A histidine in a loop of bacterial phosphonoacetate hydrolase was the most distinctive residue of the target site, since both a helix and the C-terminal loop of a 65-residue minibinder met it. All structures and outcomes described here were computed predictions, and none was measured in the laboratory.

Target sequence: MTCGHEWAREEEAPAGRIVKDAHGNVLTDGDCVVLIKDLPLKGAQVLKGGTKTKPIRLVDGDHEISCKIDGMAVGLKACFVRKA

Starting binder sequence: SEEDAIERLVEEAETNKAAAHRAFNRVVDYLKREGKDNPRMRRLYRRIKRIMKRMGVAIFGDDLD

Structure prediction before any mutation:
């Protein structure tokens, strides 16, 4: 007997799929978020608090949010944003 | 192994911006879970930060340092 039958479990993502903003609101792919503080970019640029993003994608791991800002690929922690 | 898989993803990040974000997360998560003193993973952390700087992938917020 082989217990390696694992497909058909795709309806639920693995643990760590729930991402919450700084206020505890659940975030999903396609949400827009607003920065709740200035975030320094490498070099001299800063992403200003209050900036609203385009629709995001969620990424597994430490920096949960992937989006584009001014054509640049950006990774953000959910604790630095609020759901728009 | 997980360390080998992460290293492959860091290598892929040399030419793939999407891989760079995933590789960064994998390295950070590993170090937080398994201990921040792992020399192999600390080297990969420095490498992935350098790759991201070169490729214009910005990761914001606190990191391991």

That histidine, His63, belonged to a target loop beginning at Val59, which faced the binder's second helix. Binder residues 57 to 62 lay alongside, pairing backbone to backbone with the target strand at Ala73 and Gly75. Each design was made from, and compared with, the best one so far, termed the template.

The first design carried Asp62Gln, at a binder loop residue whose backbone hydrogen-bonded to target Lys77. The model estimated that the mutation diminished binding, and the template was kept. No reliable pose emerged, although the loss of a negative charge near the lysine may have contributed.

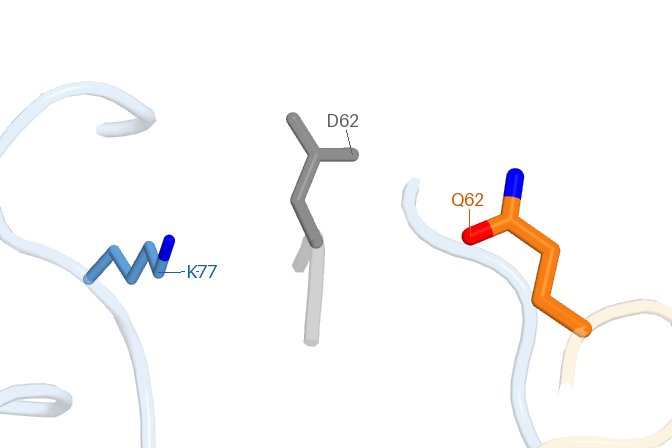
Asp62Gln laid onto the template's pose, with the old side chain in gray, the new one in orange and target Lys77 in blue. In every panel, a dashed line is a polar contact in that particular model; the description keeps to bonds found in a majority of the models.

Ile59Arg replaced a binder loop residue that rested against target His63. Per the model, it probably lowered affinity, and it was set aside. The arginine could not be placed with confidence, and a long, charged side chain may have been ill suited to the space beside the histidine.

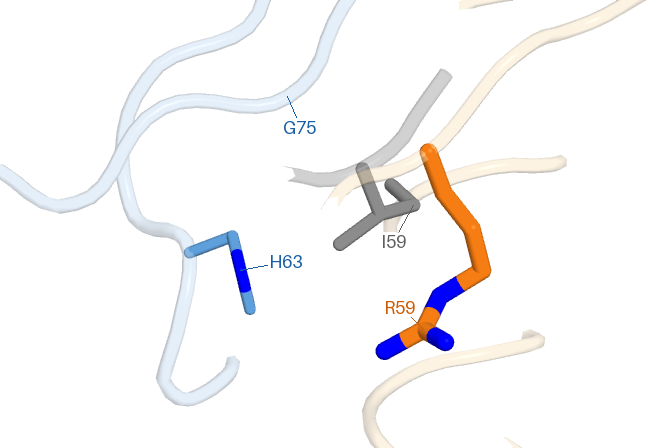
Ile59Arg, with target His63 and Gly75.

In the binder's second helix, Phe24Gly removed a ring that also lay against target His63. The modeled complex suggested looser binding than the template's. Its geometry was uncertain, but glycine would be expected both to forfeit that packing and to destabilize the helix.

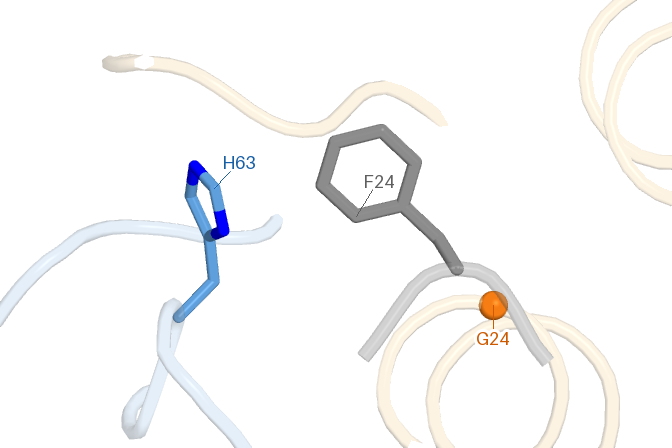
Phe24Gly, with target His63.

Asn25His and Asp29Val were made together in the same helix. Binder Asn25 had hydrogen-bonded to the backbone of target Asp60 and His63, binder Asp29 to that of target Asp62, and both touched target Gly61. With the binder so modified, predicted affinity fell, and neither mutation was kept. No dependable pose was obtained. Lost hydrogen bonds were a plausible cause, but the two effects could not be separated.

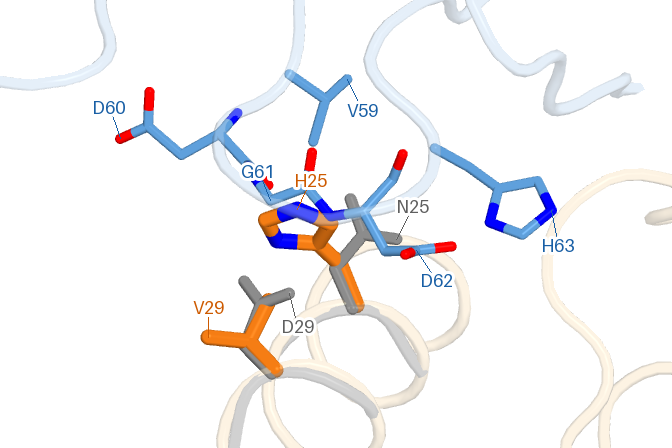
Asn25His and Asp29Val laid onto the template's pose, with target Val59 to His63.

Gly56Leu added a side chain where the binder loop only grazed target Met72 and Ala73. The change was predicted to hurt binding, so glycine stayed. With the pose unresolved, contacts offered no explanation, though the loop may have needed backbone angles that glycine adopts most easily.

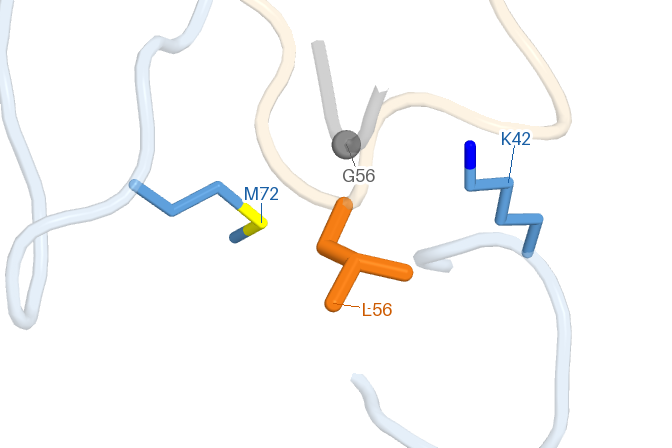
Gly56Leu laid onto the template's pose, with target Lys42 and Met72.

Gly61Pro altered another glycine of the binder loop, one that made only glancing contact with target His63 and Phe80. The model estimated that it boosted binding, and this design became the template. The proline packed against target Lys77 and Phe80, and its backbone hydrogen-bonded to His63. Meanwhile, binder Phe60 lost contact with target Leu76, and binder Asp62 lost its bond to Lys77. The new contacts, together with the ring's stiffening of the loop, probably outweighed these losses.

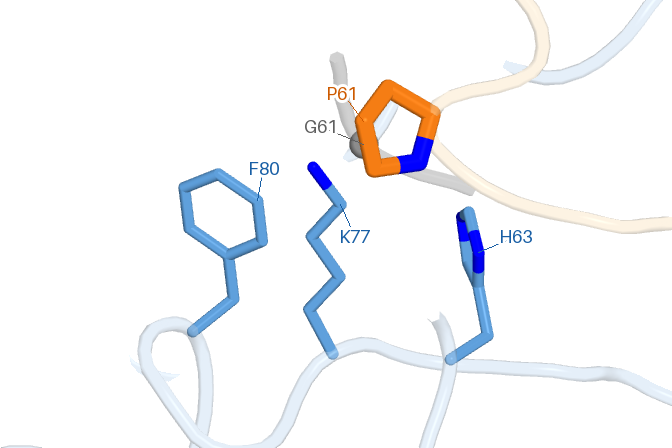
Gly61Pro, with target His63, Lys77 and Phe80.

Asn25Thr changed the binder asparagine that touched target Gly61 and bonded to the backbone of Asp60 and His63. According to the model, it probably lowered affinity greatly, and it was discarded. Although no pose could be trusted, threonine is shorter and lacks the amide, so it was unlikely to bridge the same backbone groups.

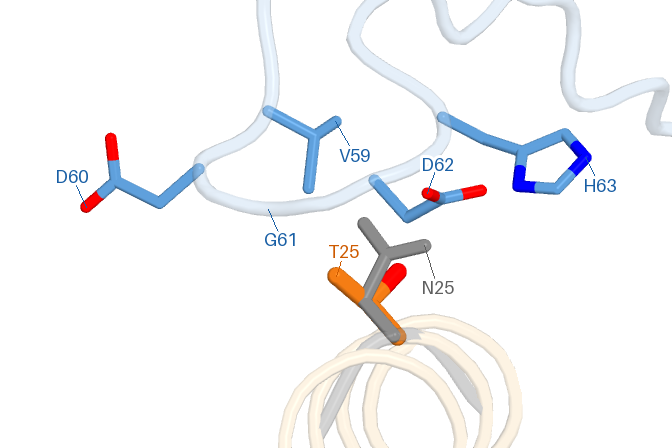
Asn25Thr laid onto the template's pose, with target Val59 to His63.

Val57Ile enlarged a binder loop residue that sat against target Ala73. The modeled complex suggested tighter binding, and the mutation joined Gly61Pro in the template. Isoleucine kept the same partner, while binder Phe24 regained a contact with target His63 that had lapsed in the previous template. The extra carbon may have improved the nonpolar fit, though the contacts at this position did not show it.

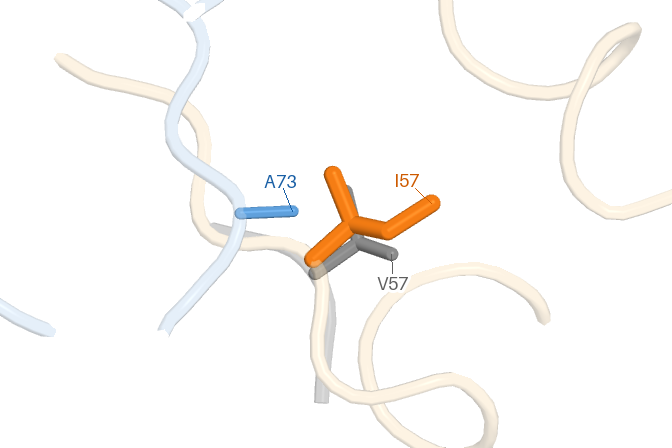
Val57Ile, with target Ala73.

Asn25Asp exchanged the binder's amide for a carboxylate, where asparagine had bonded to the backbone of target Asp60 and His63 and packed against Gly61 and His63. With this mutation, predicted affinity fell sharply, and the template stood. The complex was not confidently modeled. Aspartate has nearly the shape of asparagine, so the result pointed to a need for a hydrogen-bond donor, or to repulsion from target Asp60 and Asp62.

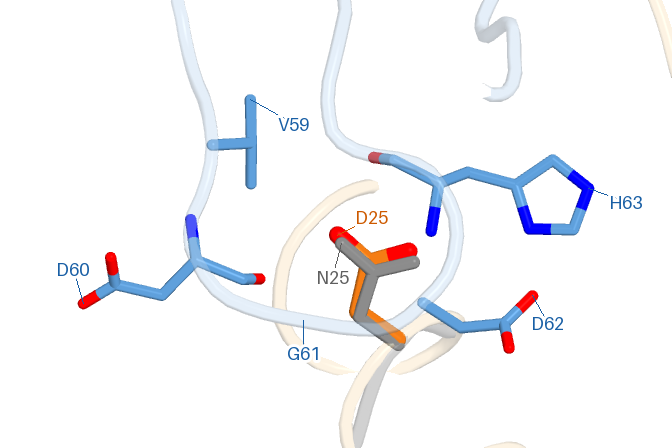
Asn25Asp laid onto the template's pose, with target Val59 to His63.

Phe60Leu replaced a binder loop residue whose ring lay against target Leu39 and Pro40 and whose backbone paired with Gly75. The change was predicted to hurt binding severely and was not retained. No credible pose remained to explain why. As leucine is also nonpolar, hydrophobicity alone appeared insufficient here.

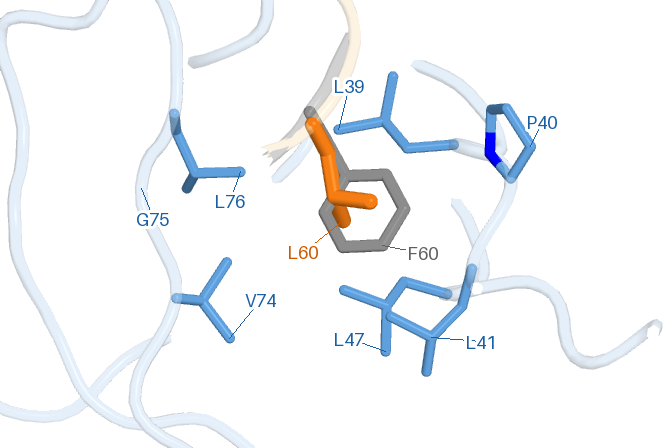
Phe60Leu, with target residues including Leu39, Pro40 and Gly75.

The next design combined His21Asn with Pro61Ile. In the binder helix, His21 had packed against target Val59 and Ser66 and bonded to the His63 backbone, while binder Pro61 had met target His63, Lys77 and Phe80. The model estimated that the pair greatly diminished binding, leaving the template unchanged. Neither new residue could be placed reliably, and the loss of either ring might have been responsible.

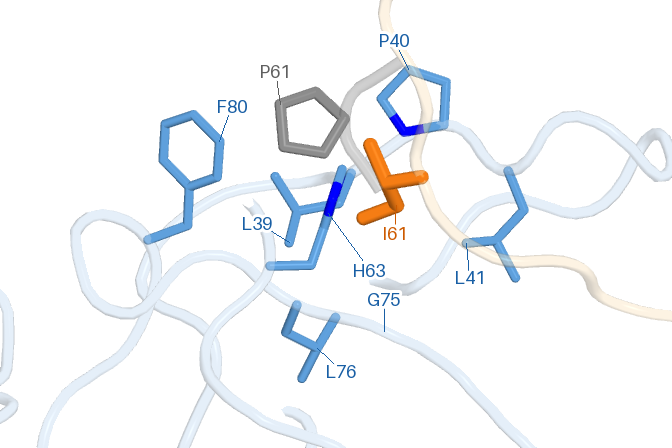
Pro61Ile, with target residues including Pro40, His63 and Phe80.

Phe60Val again removed the binder ring that touched target Leu39 and Pro40. Per the model, it probably raised affinity, and it entered the template. Valine packed against target Leu39, Leu76 and Phe80, kept the pairing with Gly75 and bonded through its backbone to His63. Binder Ala58 gained contacts with target Leu41 and Met72, and binder Pro61 traded its earlier partners for target Pro40. Unlike leucine, valine branches at the beta carbon and favors an extended backbone, which may have let this compact residue seat the loop more closely along the target strand.

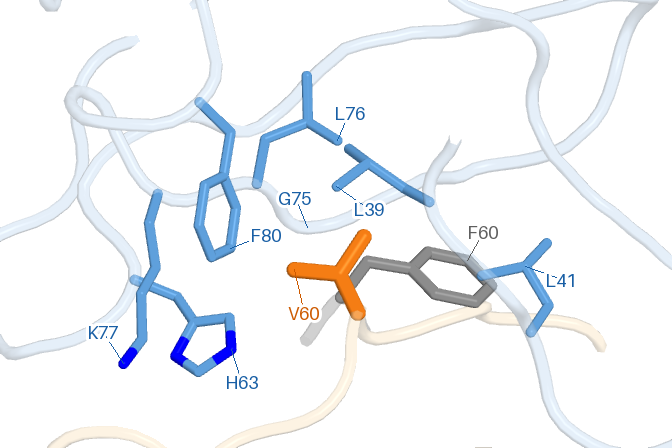
Phe60Val, with target residues including Leu39, Leu76 and Phe80.

His21Asn was then made alone, removing the binder imidazole that met target Val59, Ser66 and the His63 backbone. The modeled complex suggested far looser binding, and histidine was retained. The pose was indeterminate, but asparagine probably lacked the reach and surface to pack and hydrogen-bond at once. This mutation could have accounted for the earlier paired result, so the effect of Pro61Ile remained unknown.

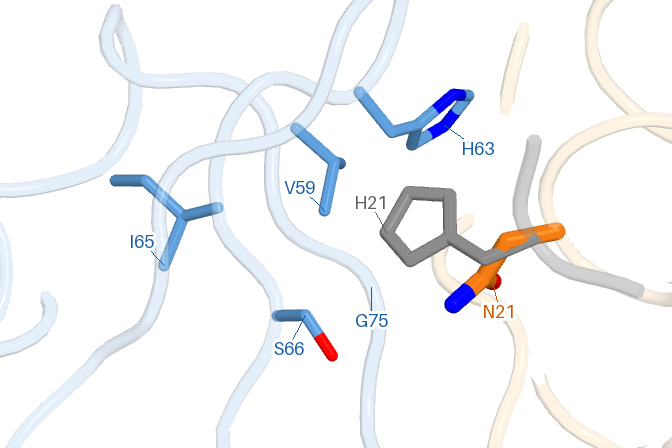
His21Asn, with target residues including Val59, His63 and Ser66.

Val60Asn put a polar side chain where the binder's valine lay among target Leu39, Leu76 and Phe80. Once the binder was modified in this way, its computed affinity fell, and valine stayed. Asparagine preserved the backbone bonds and the contacts with Leu76 and Phe80, and it added a bond to the backbone of target Lys77, but it lost Leu39. The added bond apparently did not repay the cost of placing an amide against a nonpolar patch.

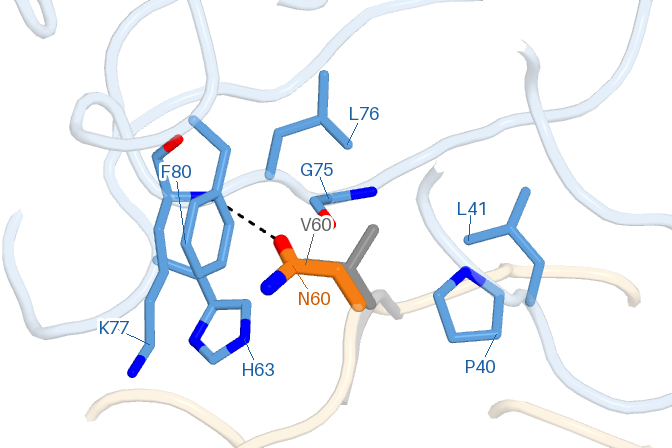
Val60Asn, with target residues including Leu76, Lys77 and Phe80.

Asp29Asn neutralized a binder helix residue that touched target Gly61 and bonded to the backbone of target Asp62, close to that residue's negative charge. The change was predicted to hurt binding and was dropped. Asparagine kept those contacts and relieved the apparent repulsion, so the contacts did not explain the result. The carboxylate may have been the stronger acceptor for a backbone NH.

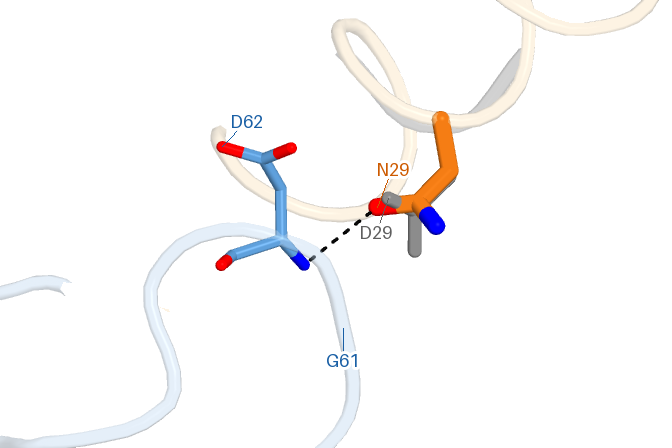
Asp29Asn, with target Gly61 and Asp62.

Arg22Gly and Ile59Val were introduced together. Arg22, in the binder helix, had scarcely reached target Val59, whereas Ile59, in the binder loop, had packed against target His63 and Gly75. The model estimated that the pair boosted binding, and both were kept. Gly22 had no consistent target contact, and the new valine touched His63 alone. A compact, beta-branched residue may have suited the strand pairing, but neither mutation could be credited separately.

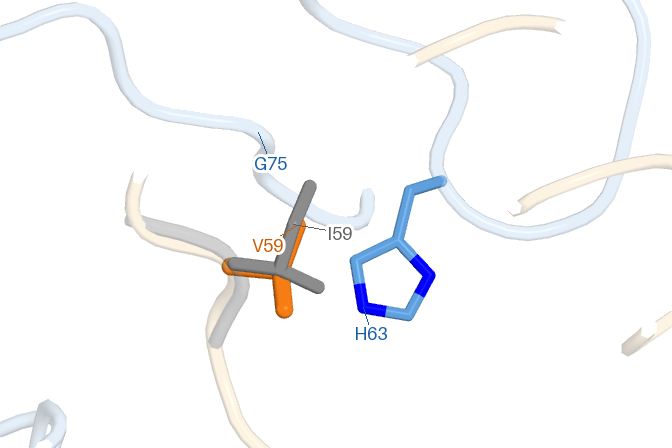
Ile59Val, with target His63 and Gly75.

This last design was the best overall, carrying Arg22Gly, Val57Ile, Ile59Val, Phe60Val and Gly61Pro. Its interface was modeled with confidence, and it was predicted to bind far better than the starting design.

Final binder sequence: SEEDAIERLVEEAETNKAAAHGAFNRVVDYLKREGKDNPRMRRLYRRIKRIMKRMGIAVVPDDLD

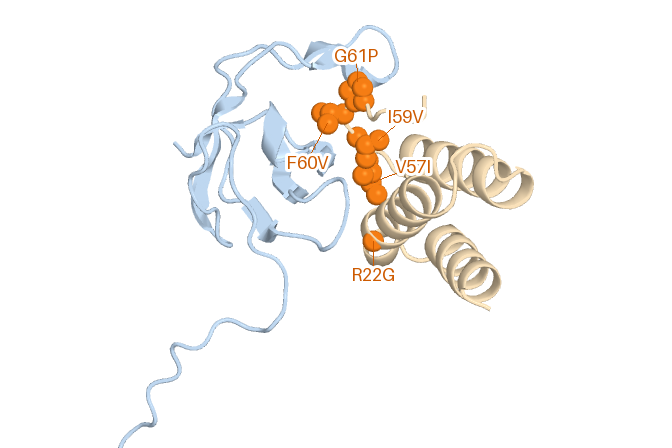
The final complex, with the target in pale blue, the binder in pale orange and the side chains that differ from the start as orange spheres.

Taken together, the predictions favored a binder that held the target's His63 loop with a helix and ran an extended segment along the neighboring strand. On the binder helix, they favored histidine at 21, asparagine at 25 and aspartate at 29, all hydrogen-bonded to the target backbone, with phenylalanine at 24 against His63. Even conservative replacements were disfavored, most strongly at 21 and 25. Binder Val28 packed against target Asp62 and binder Lys32 formed a salt bridge with it, but neither was varied.

In the binder loop, where Ala58 and residue 60 supplied the backbone pairing, the predictions favored glycine at 56, proline at 61 and nonpolar, beta-branched side chains between them: isoleucine at 57, valine or isoleucine at 59 and valine at 60. They argued against leucine at 56 or 60, arginine at 59, asparagine in place of valine at 60, and the exchange of the aspartates at 29 and 62 for neutral amides.